Engineer: The target is a DUF3224 domain-containing protein from Streptomycetaceae: MTQMRIQATFVVDVWDGTDDDQVDGGPVTGRVELTKTYTEGDVKGSATGHMVTTQGPGGAAYVAQERVTGIMGGRTGTFVLEHRATQVPGTDPVTWAGIVPGSGTGELAGVSGEGSLGHGTLDLQVEFATDGAA

The starting binder is a nanobody, numbered sequentially rather than by an antibody scheme: QLQLQESGPGLVKPSETLSLTCTVSGGSVIELFYAFGWIRQPPGKGLEWIGHIDFLGKTKYNPSLENRVTISVDTSKNQFSLKLSSVTAADTAVYYCARRRYGRGDFDHRGQGTLVTVSS

Backbone model:
């Protein structure tokens, strides 16, 4: 019932990537296991996630899901964040992020939201099913 | 095609800050799965990695330099920079900006290099 703009910073602590086979003339695809720490702003906590990637001279993309454990907007619990990026050469990446429906636990049960990722930043418009501080 | 070009003063006085800029053309300074960084070669010595900034904004620096180094990005100018504080004659080197694939260790593009001399 409560809407909030969530803004946070993060760092990536672990990035463990493995390339798939590459076809001649095609992009490299791969997988990444990662961990993050959400350091400042409206999210504090840690995350573990998985990413699939494509990288080539004509562009790049990834899709990822990560489970975040900690505090968001004053509410303690976990949630799963889905996010992706696509980049055409010579431009900045285009990003999207969303909370996987039904993934919230604890005080985050029923949470929803979407937004984008920046350069070490997360920006979401979030709807909470519960009032954290009320 | 990607091109990297170093710019900045060729002469810096001891104790001052060395400041260089790398202009990226034919690509983006924020490129998915890449990091942009700096390496240097002192006269008569091998290449020394200074540090990089990756597409997520995370910096990593050579531990021997980390107290004196800042690498940053200016996306509006498609540039990244090096600041190295409190320089001495030991910091005289050819400085290169470079790109590497994040997590793989290999540089795949490098600028022409610019000589920076630290002298009174």
């Amino acid at each position: 019932m409560t809407q909030m703009r969530i803004q946070a910073t993060f760092v990536v602590d672990v990035w463990d990537g493995t390339d798939d086979d590459q076809v001649d003339g095609g992009p490299v695809t791969g997988r990444v296991e990662l961990t993050k720490t959400y350091t400042e702003g409206d999210v504090k906590g840690s995350a573990t996630g998985h990413m699939v990637t494509t990288q080539g001279p004509g562009g790049a993309a990834y899709v990822a899901q990560e489970r975040v454990t900690g505090i968001m907007g004053g509410r303690t619990g976990t949630f799963v964040l889905e996010h992706r990026a696509t980049q055409v050469p010579g431009t900045d990446p285009v990003t999207w992020a969303g909370i996987v429906p039904g993934s919230g636990t604890g005080e985050l049960a029923g949470v929803s939201g979407e937004g984008s990722l920046g350069h070490g930043t997360l920006d979401l418009q979030v709807e909470f099913a519960t009032d954290g501080a009320a | 095609q990607l091109q990297l070009q170093e710019s900045g003063p060729g002469l810096v006085k001891p104790s001052e800050t060395l400041s260089l800029t790398c202009t990226v053309s034919g690509g983006s300074v924020i490129e998915l799965f890449y990091a942009f960084g700096w390496i240097r070669q002192p006269p008569g010595k091998g290449l020394e990695w200074i540090g990089h900034i990756d597409f997520l904004g995370k910096t990593k620096y050579n531990p021997s330099l980390e107290n004196r180094v800042t690498i940053s990005v200016d996306t509006s100018k498609n540039q990244f920079s090096l600041k190295l504080s409190s320089v001495t004659a030991a910091d005289t080197a050819v400085y290169y900006c470079a790109r590497r694939r994040y997590g793989r260790g290999d540089f795949d593009h490098r600028g022409q290099g610019t000589l920076v001399t630290v002298s009174s």

Where does it sit?

Analyst: Across the target's strands and neighbouring loops. In the binder's CDR1, Leu32 and Phe33 cover a patch around target Ala60 and Tyr62. CDR2 lies against target Val12, Trp15 and His119, while CDR3 touches Trp15 and pairs Arg101 and Arg104 with target Asp19. All structures and binding changes here are computed predictions, not laboratory measurements.

Engineer: How would you classify the binder mutation serine 28 to methionine: affinity-enhancing, affinity-reducing or neutral?

Analyst: Neutral, by prediction. In CDR1, Ser28 only grazes the target's Gly90, Thr91 and Asp92 loop. The longer methionine rests against it, while binder Leu32 loses contact with target Tyr62. The starting design remains the incumbent, our best so far.

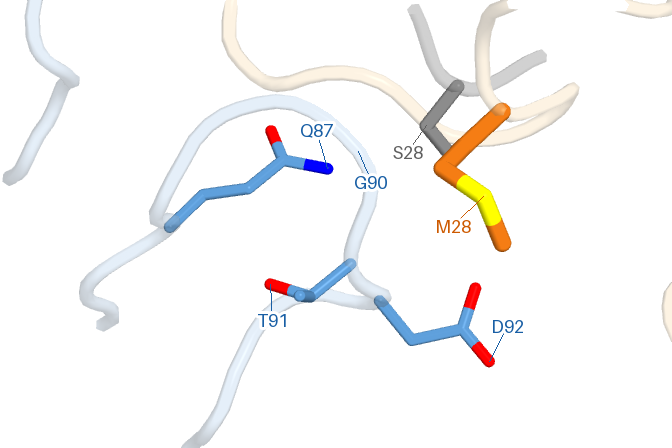
Serine 28 to methionine, with the old side chain gray, the new one orange, and target Gln87, Gly90, Thr91 and Asp92 blue. Dashes in these pictures mark polar contacts in a single prediction; the discussion ignores those that don't recur across predictions.

Engineer: Will glycine 57 to alanine, together with lysine 58 to glutamine, let the binder engage more strongly?

Analyst: Yes, stronger binding is predicted. In CDR2, Ala57 keeps glycine's backbone hydrogen bond to target His119 and adds packing there. Gln58 keeps lysine's bond to the target's Val12 backbone, adds one to the Phe10 backbone, and lies against Val11 and Val12. Binder Leu56 loses its backbone bond to target Gly120. A closer fit along the strand may help, but neither mutation can be credited alone. Both enter the incumbent.

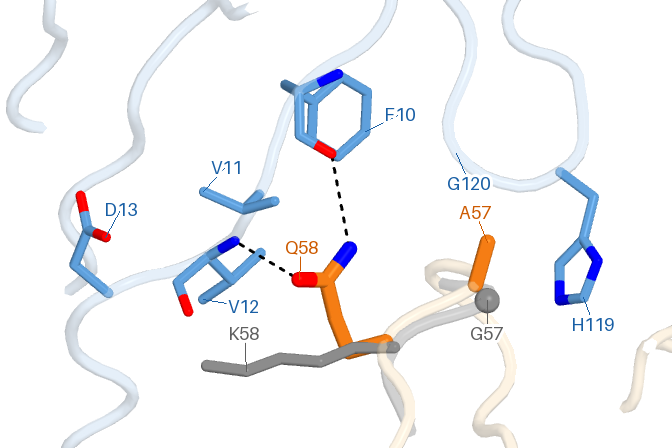
Glycine 57 to alanine and lysine 58 to glutamine, with target Phe10, Val11, Val12 and His119.

Engineer: On that background, does binding get worse or better with serine 28 to methionine?

Analyst: Neither, in the prediction. Binder Ser28 now hydrogen-bonds to target Asp92. Methionine exchanges that bond for packing along the same loop, apparently an even trade, and binder Leu32 again leaves target Tyr62. Serine stays.

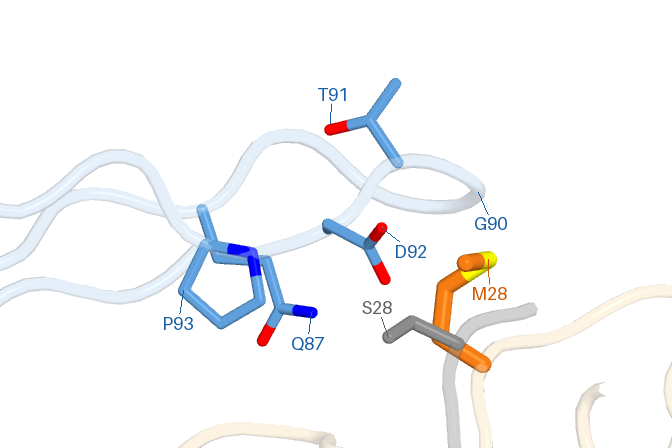
Serine 28 to methionine, near target Gly90, Thr91, Asp92 and Pro93.

Engineer: How does phenylalanine 55 to leucine classify?

Analyst: As affinity-reducing in the model. Phe55, in CDR2, leans on target Trp15. Leucine loses that contact despite gaining a backbone hydrogen bond to target His119. Binder Leu56 shifts from target Trp15 to Gly120, and binder Ile53 parts from His119. The smaller side chain probably cannot replace the ring, so the incumbent holds.

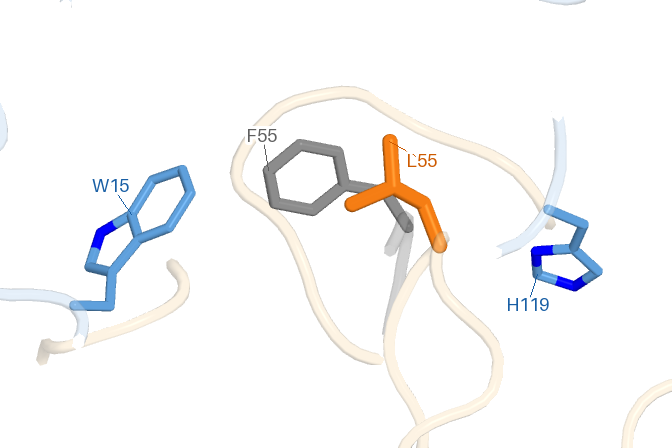
Phenylalanine 55 to leucine, with target Trp15 and His119.

Engineer: Will phenylalanine 55 to threonine make the binder hold more strongly?

Analyst: No, it is expected to hold less strongly. Short, polar threonine misses target Trp15 and only brushes His119 and Gly120. Binder Leu56 picks up target Phe10, but binder Ile53 again loses His119. Phenylalanine stays.

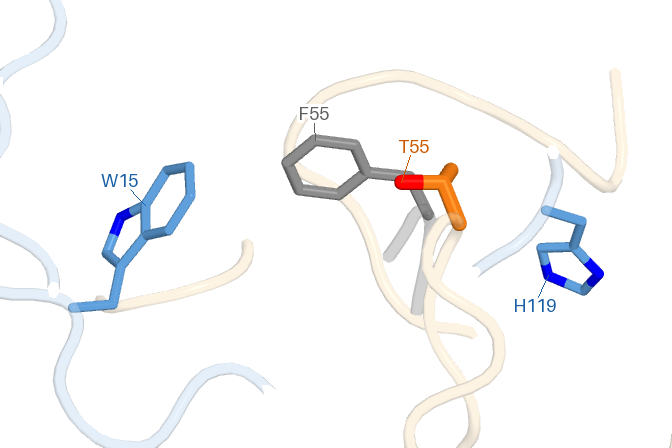
Phenylalanine 55 to threonine, with target Trp15 and His119.

Engineer: Is binding worse or better with phenylalanine 55 to tyrosine?

Analyst: Worse, the prediction says. Tyrosine makes a backbone hydrogen bond to target His119 but loses Trp15. Binder Phe33 and Leu56 also leave Trp15, gaining target Met51 and Phe10 respectively. Aromaticity alone seems insufficient, perhaps because the added hydroxyl makes the ring sit differently. The candidate is dropped.

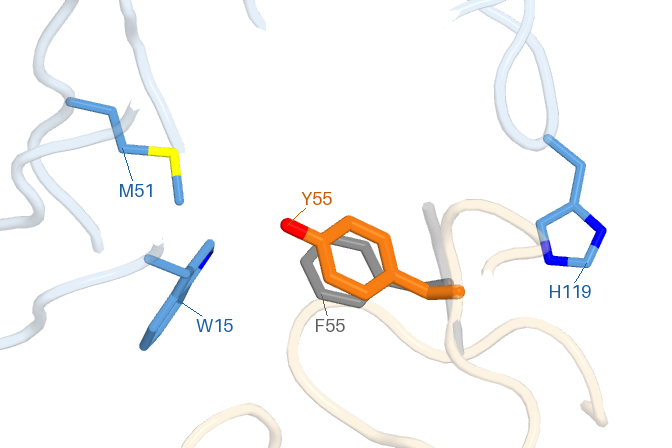
Phenylalanine 55 to tyrosine, with target Trp15, Met51 and His119.

Engineer: Which class does phenylalanine 33 to histidine fall into?

Analyst: Affinity-reducing, by a large predicted margin. Binder Phe33 spans target Trp15, Thr53, Gln55, Ala60, Ala61 and Tyr62. Histidine hydrogen-bonds to the Ala61 backbone but gives up packing against Trp15 and the alanines. This patch seems to prefer a larger, nonpolar ring, and Phe33 is kept.

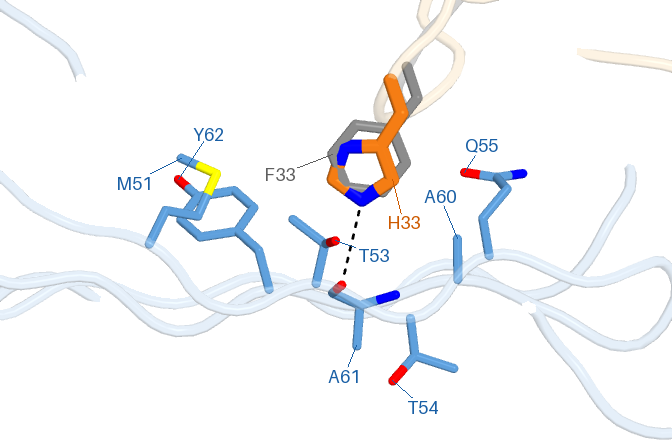
Phenylalanine 33 to histidine, among target Thr53, Gln55, Ala60, Ala61 and Tyr62.

Engineer: Will glutamate 31 to serine strengthen engagement?

Analyst: No, modelled binding is about as strong. Either side chain at this CDR1 position only skims target Gln87, so removing the charge probably matters little. The incumbent is unchanged.

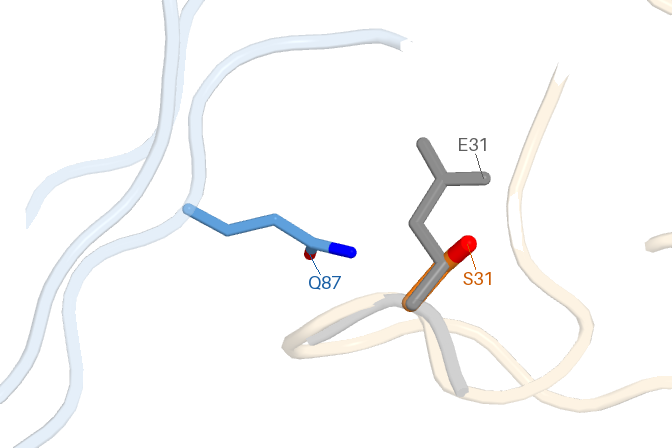
Glutamate 31 to serine, beside target Gln87.

Engineer: Does serine 28 to tyrosine make binding worse or better?

Analyst: Most likely neither, as computed. Tyrosine retains serine's hydrogen bond to target Asp92 and lies along that loop. Elsewhere, gains such as binder Tyr34 against target Gln55 come with lost packing at target Trp15 and His119. These may cancel, and serine remains.

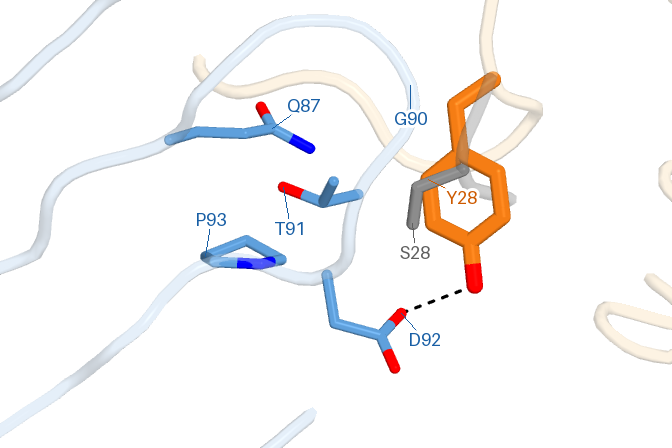
Serine 28 to tyrosine, near target Gly90, Thr91 and Asp92.

Engineer: Classify tyrosine 102 to tryptophan.

Analyst: Predicted neutral. This CDR3 residue meets target Trp15 with either ring, and the extra bulk finds no new partner. The mutation is not carried forward.

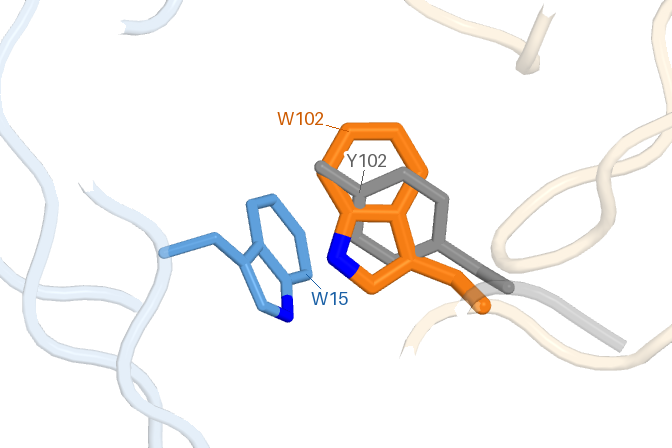
Tyrosine 102 to tryptophan, beside target Trp15.

Engineer: Will isoleucine 30 to glycine plus tyrosine 102 to leucine bind more strongly?

Analyst: No, about as strongly in the model. In CDR1, Ile30 has a backbone hydrogen bond to target Gln87 and rests on Pro93 and His119. Glycine loses the bond and most of that contact, while binder Leu102 still reaches target Trp15. Several CDR2 contacts go, but binder Glu31 and Thr75 settle against target Gln87 and His119 respectively, possibly compensating. The mutations could also mask each other. Neither is kept.

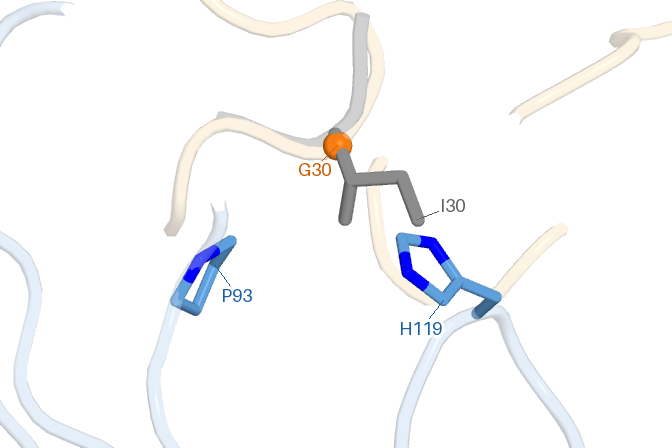
Isoleucine 30 to glycine, with target Pro93 and His119.

Engineer: Worse or better with glycine 26 to tyrosine?

Analyst: Neither is expected. Gly26, in CDR1, scarcely reaches target Gly90, and tyrosine finds no lasting contact, so its ring probably lies outside the interface. The incumbent stands.

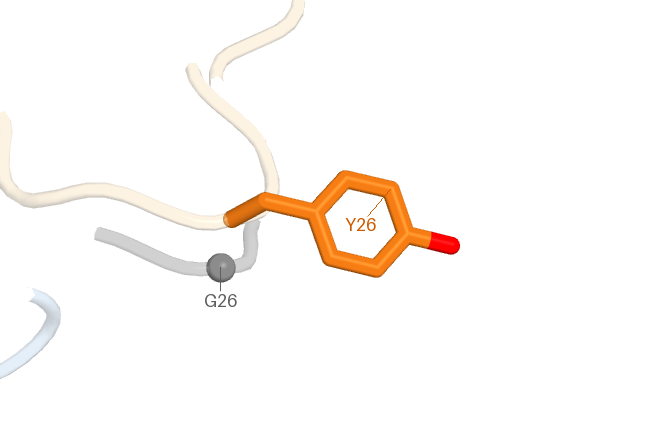
Glycine 26 to tyrosine, with no target residue close enough to draw.

Engineer: Is phenylalanine 33 to alanine enhancing, reducing or neutral?

Analyst: Sharply affinity-reducing, by prediction. Alanine still touches target Trp15 and Gln55 but loses Thr53, Ala60, Ala61 and Tyr62. Other binder contacts with target Asp92 and His119 also go. Together with histidine, this suggests the position needs both bulk and nonpolar character. Phe33 stays.

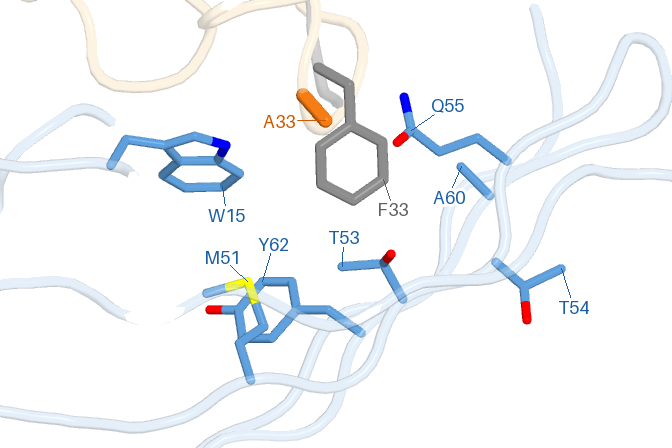
Phenylalanine 33 to alanine, among target Trp15, Thr53, Gln55, Ala60 and Tyr62.

Engineer: Will the binder engage more strongly with phenylalanine 55 to glutamine?

Analyst: No, less strongly, as modelled, so the incumbent holds. Glutamine gains a backbone hydrogen bond to target His119 but misses Trp15. Every replacement here loses both its own Trp15 contact and binder Ile53's contact with His119. Since neutral candidates also lose the latter, Trp15 is the likelier explanation.

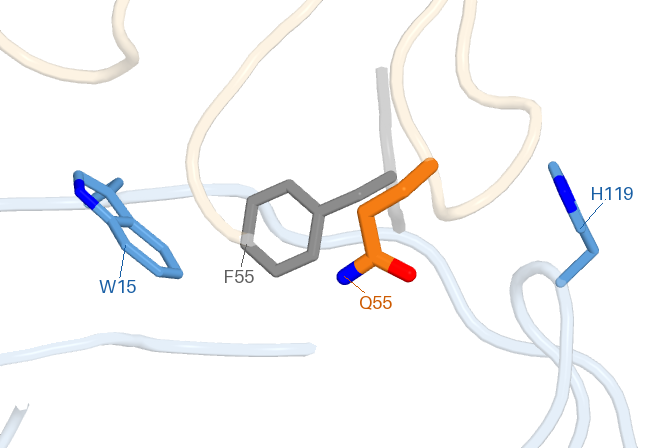
Phenylalanine 55 to glutamine, with target Trp15 and His119.

Engineer: Does binding get worse or better with serine 28 to arginine?

Analyst: Better, according to the prediction. Arginine lies along target Gly90, Thr91 and Asp92, replacing serine's hydrogen bond with a salt bridge to Asp92. Methionine and tyrosine cover that loop without benefit, so the positive charge probably makes the difference. Although binder Leu32 and Gln58 lose packing against target Tyr62 and Val12 respectively, Arg28 joins the incumbent.

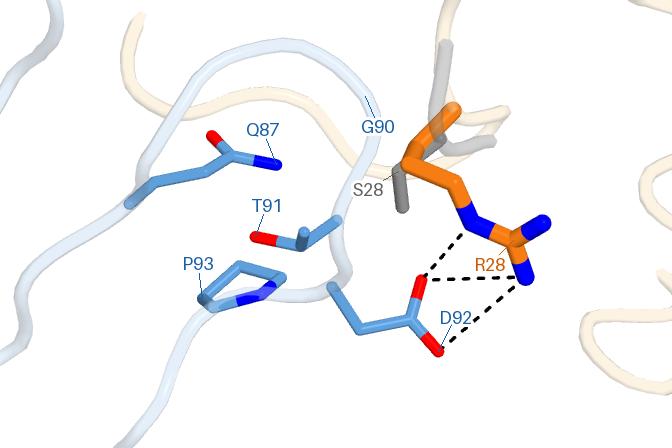
Serine 28 to arginine, near target Gly90, Thr91 and Asp92.

Engineer: How would you class leucine 32 to glutamine combined with arginine 101 to serine?

Analyst: Affinity-reducing, with a large computed drop. Binder Gln32 keeps leucine's backbone bond to target Gln87 and its packing with Ala60, Gln87 and Pro93, but loses Ala85. Binder Arg101 only grazes target Gln55 in this incumbent, and serine makes no stable contact. Burying a polar amide in leucine's place may be costly, as may removing positive charge near target Asp19. The pair cannot be separated, and both are discarded.

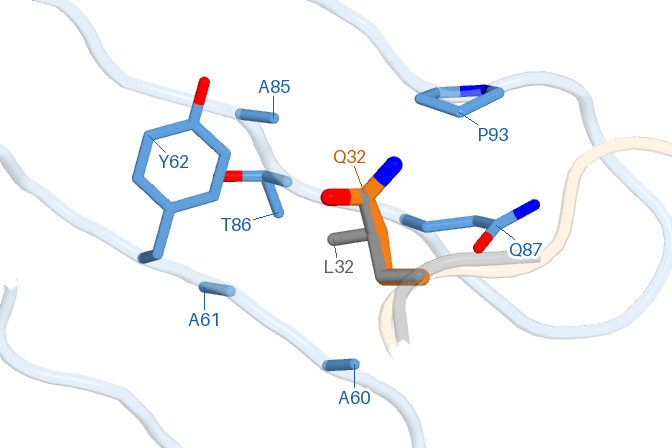
Leucine 32 to glutamine, among target Ala60, Ala85, Gln87 and Pro93.

Engineer: Will arginine 28 to leucine give stronger engagement?

Analyst: No, weaker engagement is predicted. Leucine still covers target Gly90 and Thr91 but cannot form the Asp92 salt bridge. Contacts shift elsewhere too, with binder Ile30 leaving target Pro93 and binder Arg104 reaching target Gly17. The result fits a preference for positive charge here, and Arg28 stays.

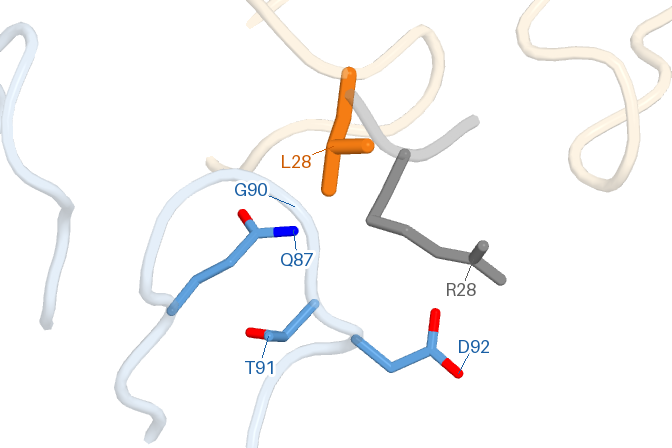
Arginine 28 to leucine, near target Gly90, Thr91 and Asp92.

Engineer: Is binding worse or better with tyrosine 102 to valine?

Analyst: Better, most likely, going by the model. Valine touches target Trp15 just as tyrosine does, so its own contacts do not explain the gain. Binder Leu32 gains target Ala61, Leu56 moves from target Val12 to Phe10, and Gln58 regains its bond to the Phe10 backbone. Binder Arg28 loses packing against target Asp92 but keeps the salt bridge. A compact side chain may let the loops settle differently. Val102 is adopted.

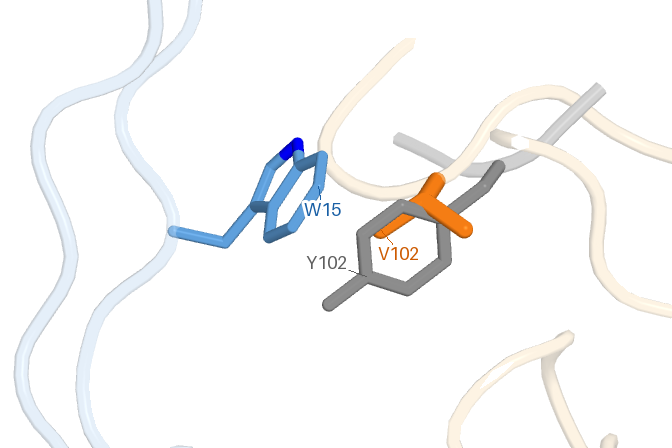
Tyrosine 102 to valine, beside target Trp15.

Engineer: Which design is best overall?

Analyst: The one carrying Arg28, Ala57, Gln58 and Val102, predicted to bind far better than the start, with a confidently modelled interface: QLQLQESGPGLVKPSETLSLTCTVSGGRVIELFYAFGWIRQPPGKGLEWIGHIDFLAQTKYNPSLENRVTISVDTSKNQFSLKLSSVTAADTAVYYCARRRVGRGDFDHRGQGTLVTVSS

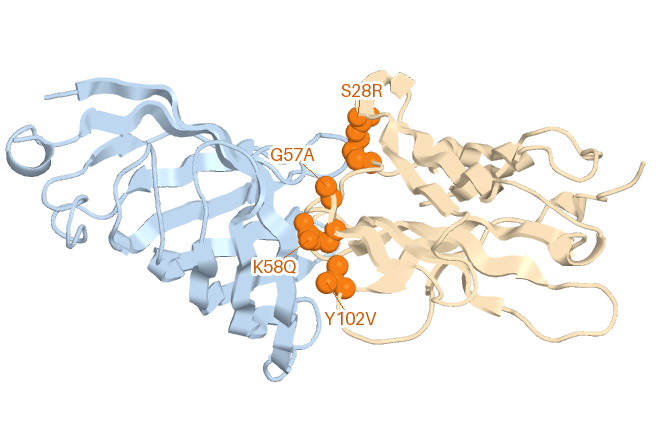
The whole final complex, with the target pale blue, the binder pale orange, and side chains that differ from the start as orange spheres.

Engineer: What does this target want from a binder?

Analyst: The predictions favor a nonpolar centre, with binder Phe33 filling the patch between target Trp15 and Tyr62, and binder Phe55 against Trp15. Binder Leu32 probably belongs there too, though its evidence comes from a paired mutation.

Around that centre, they favor arginine at binder position 28 to meet target Asp92, and compact valine over an aromatic ring at 102. Binder Ala57 and Gln58 are favored as a pair, supplying a small packing group at target His119 and hydrogen bonds to the backbone of target Phe10 and Val12.

They argue against shrinking either phenylalanine or making it more polar, even by a hydroxyl, and against combining glutamine at 32 with serine at 101. Uncharged bulk at 26 or 28 and a shorter side chain at 31 bring no predicted gain.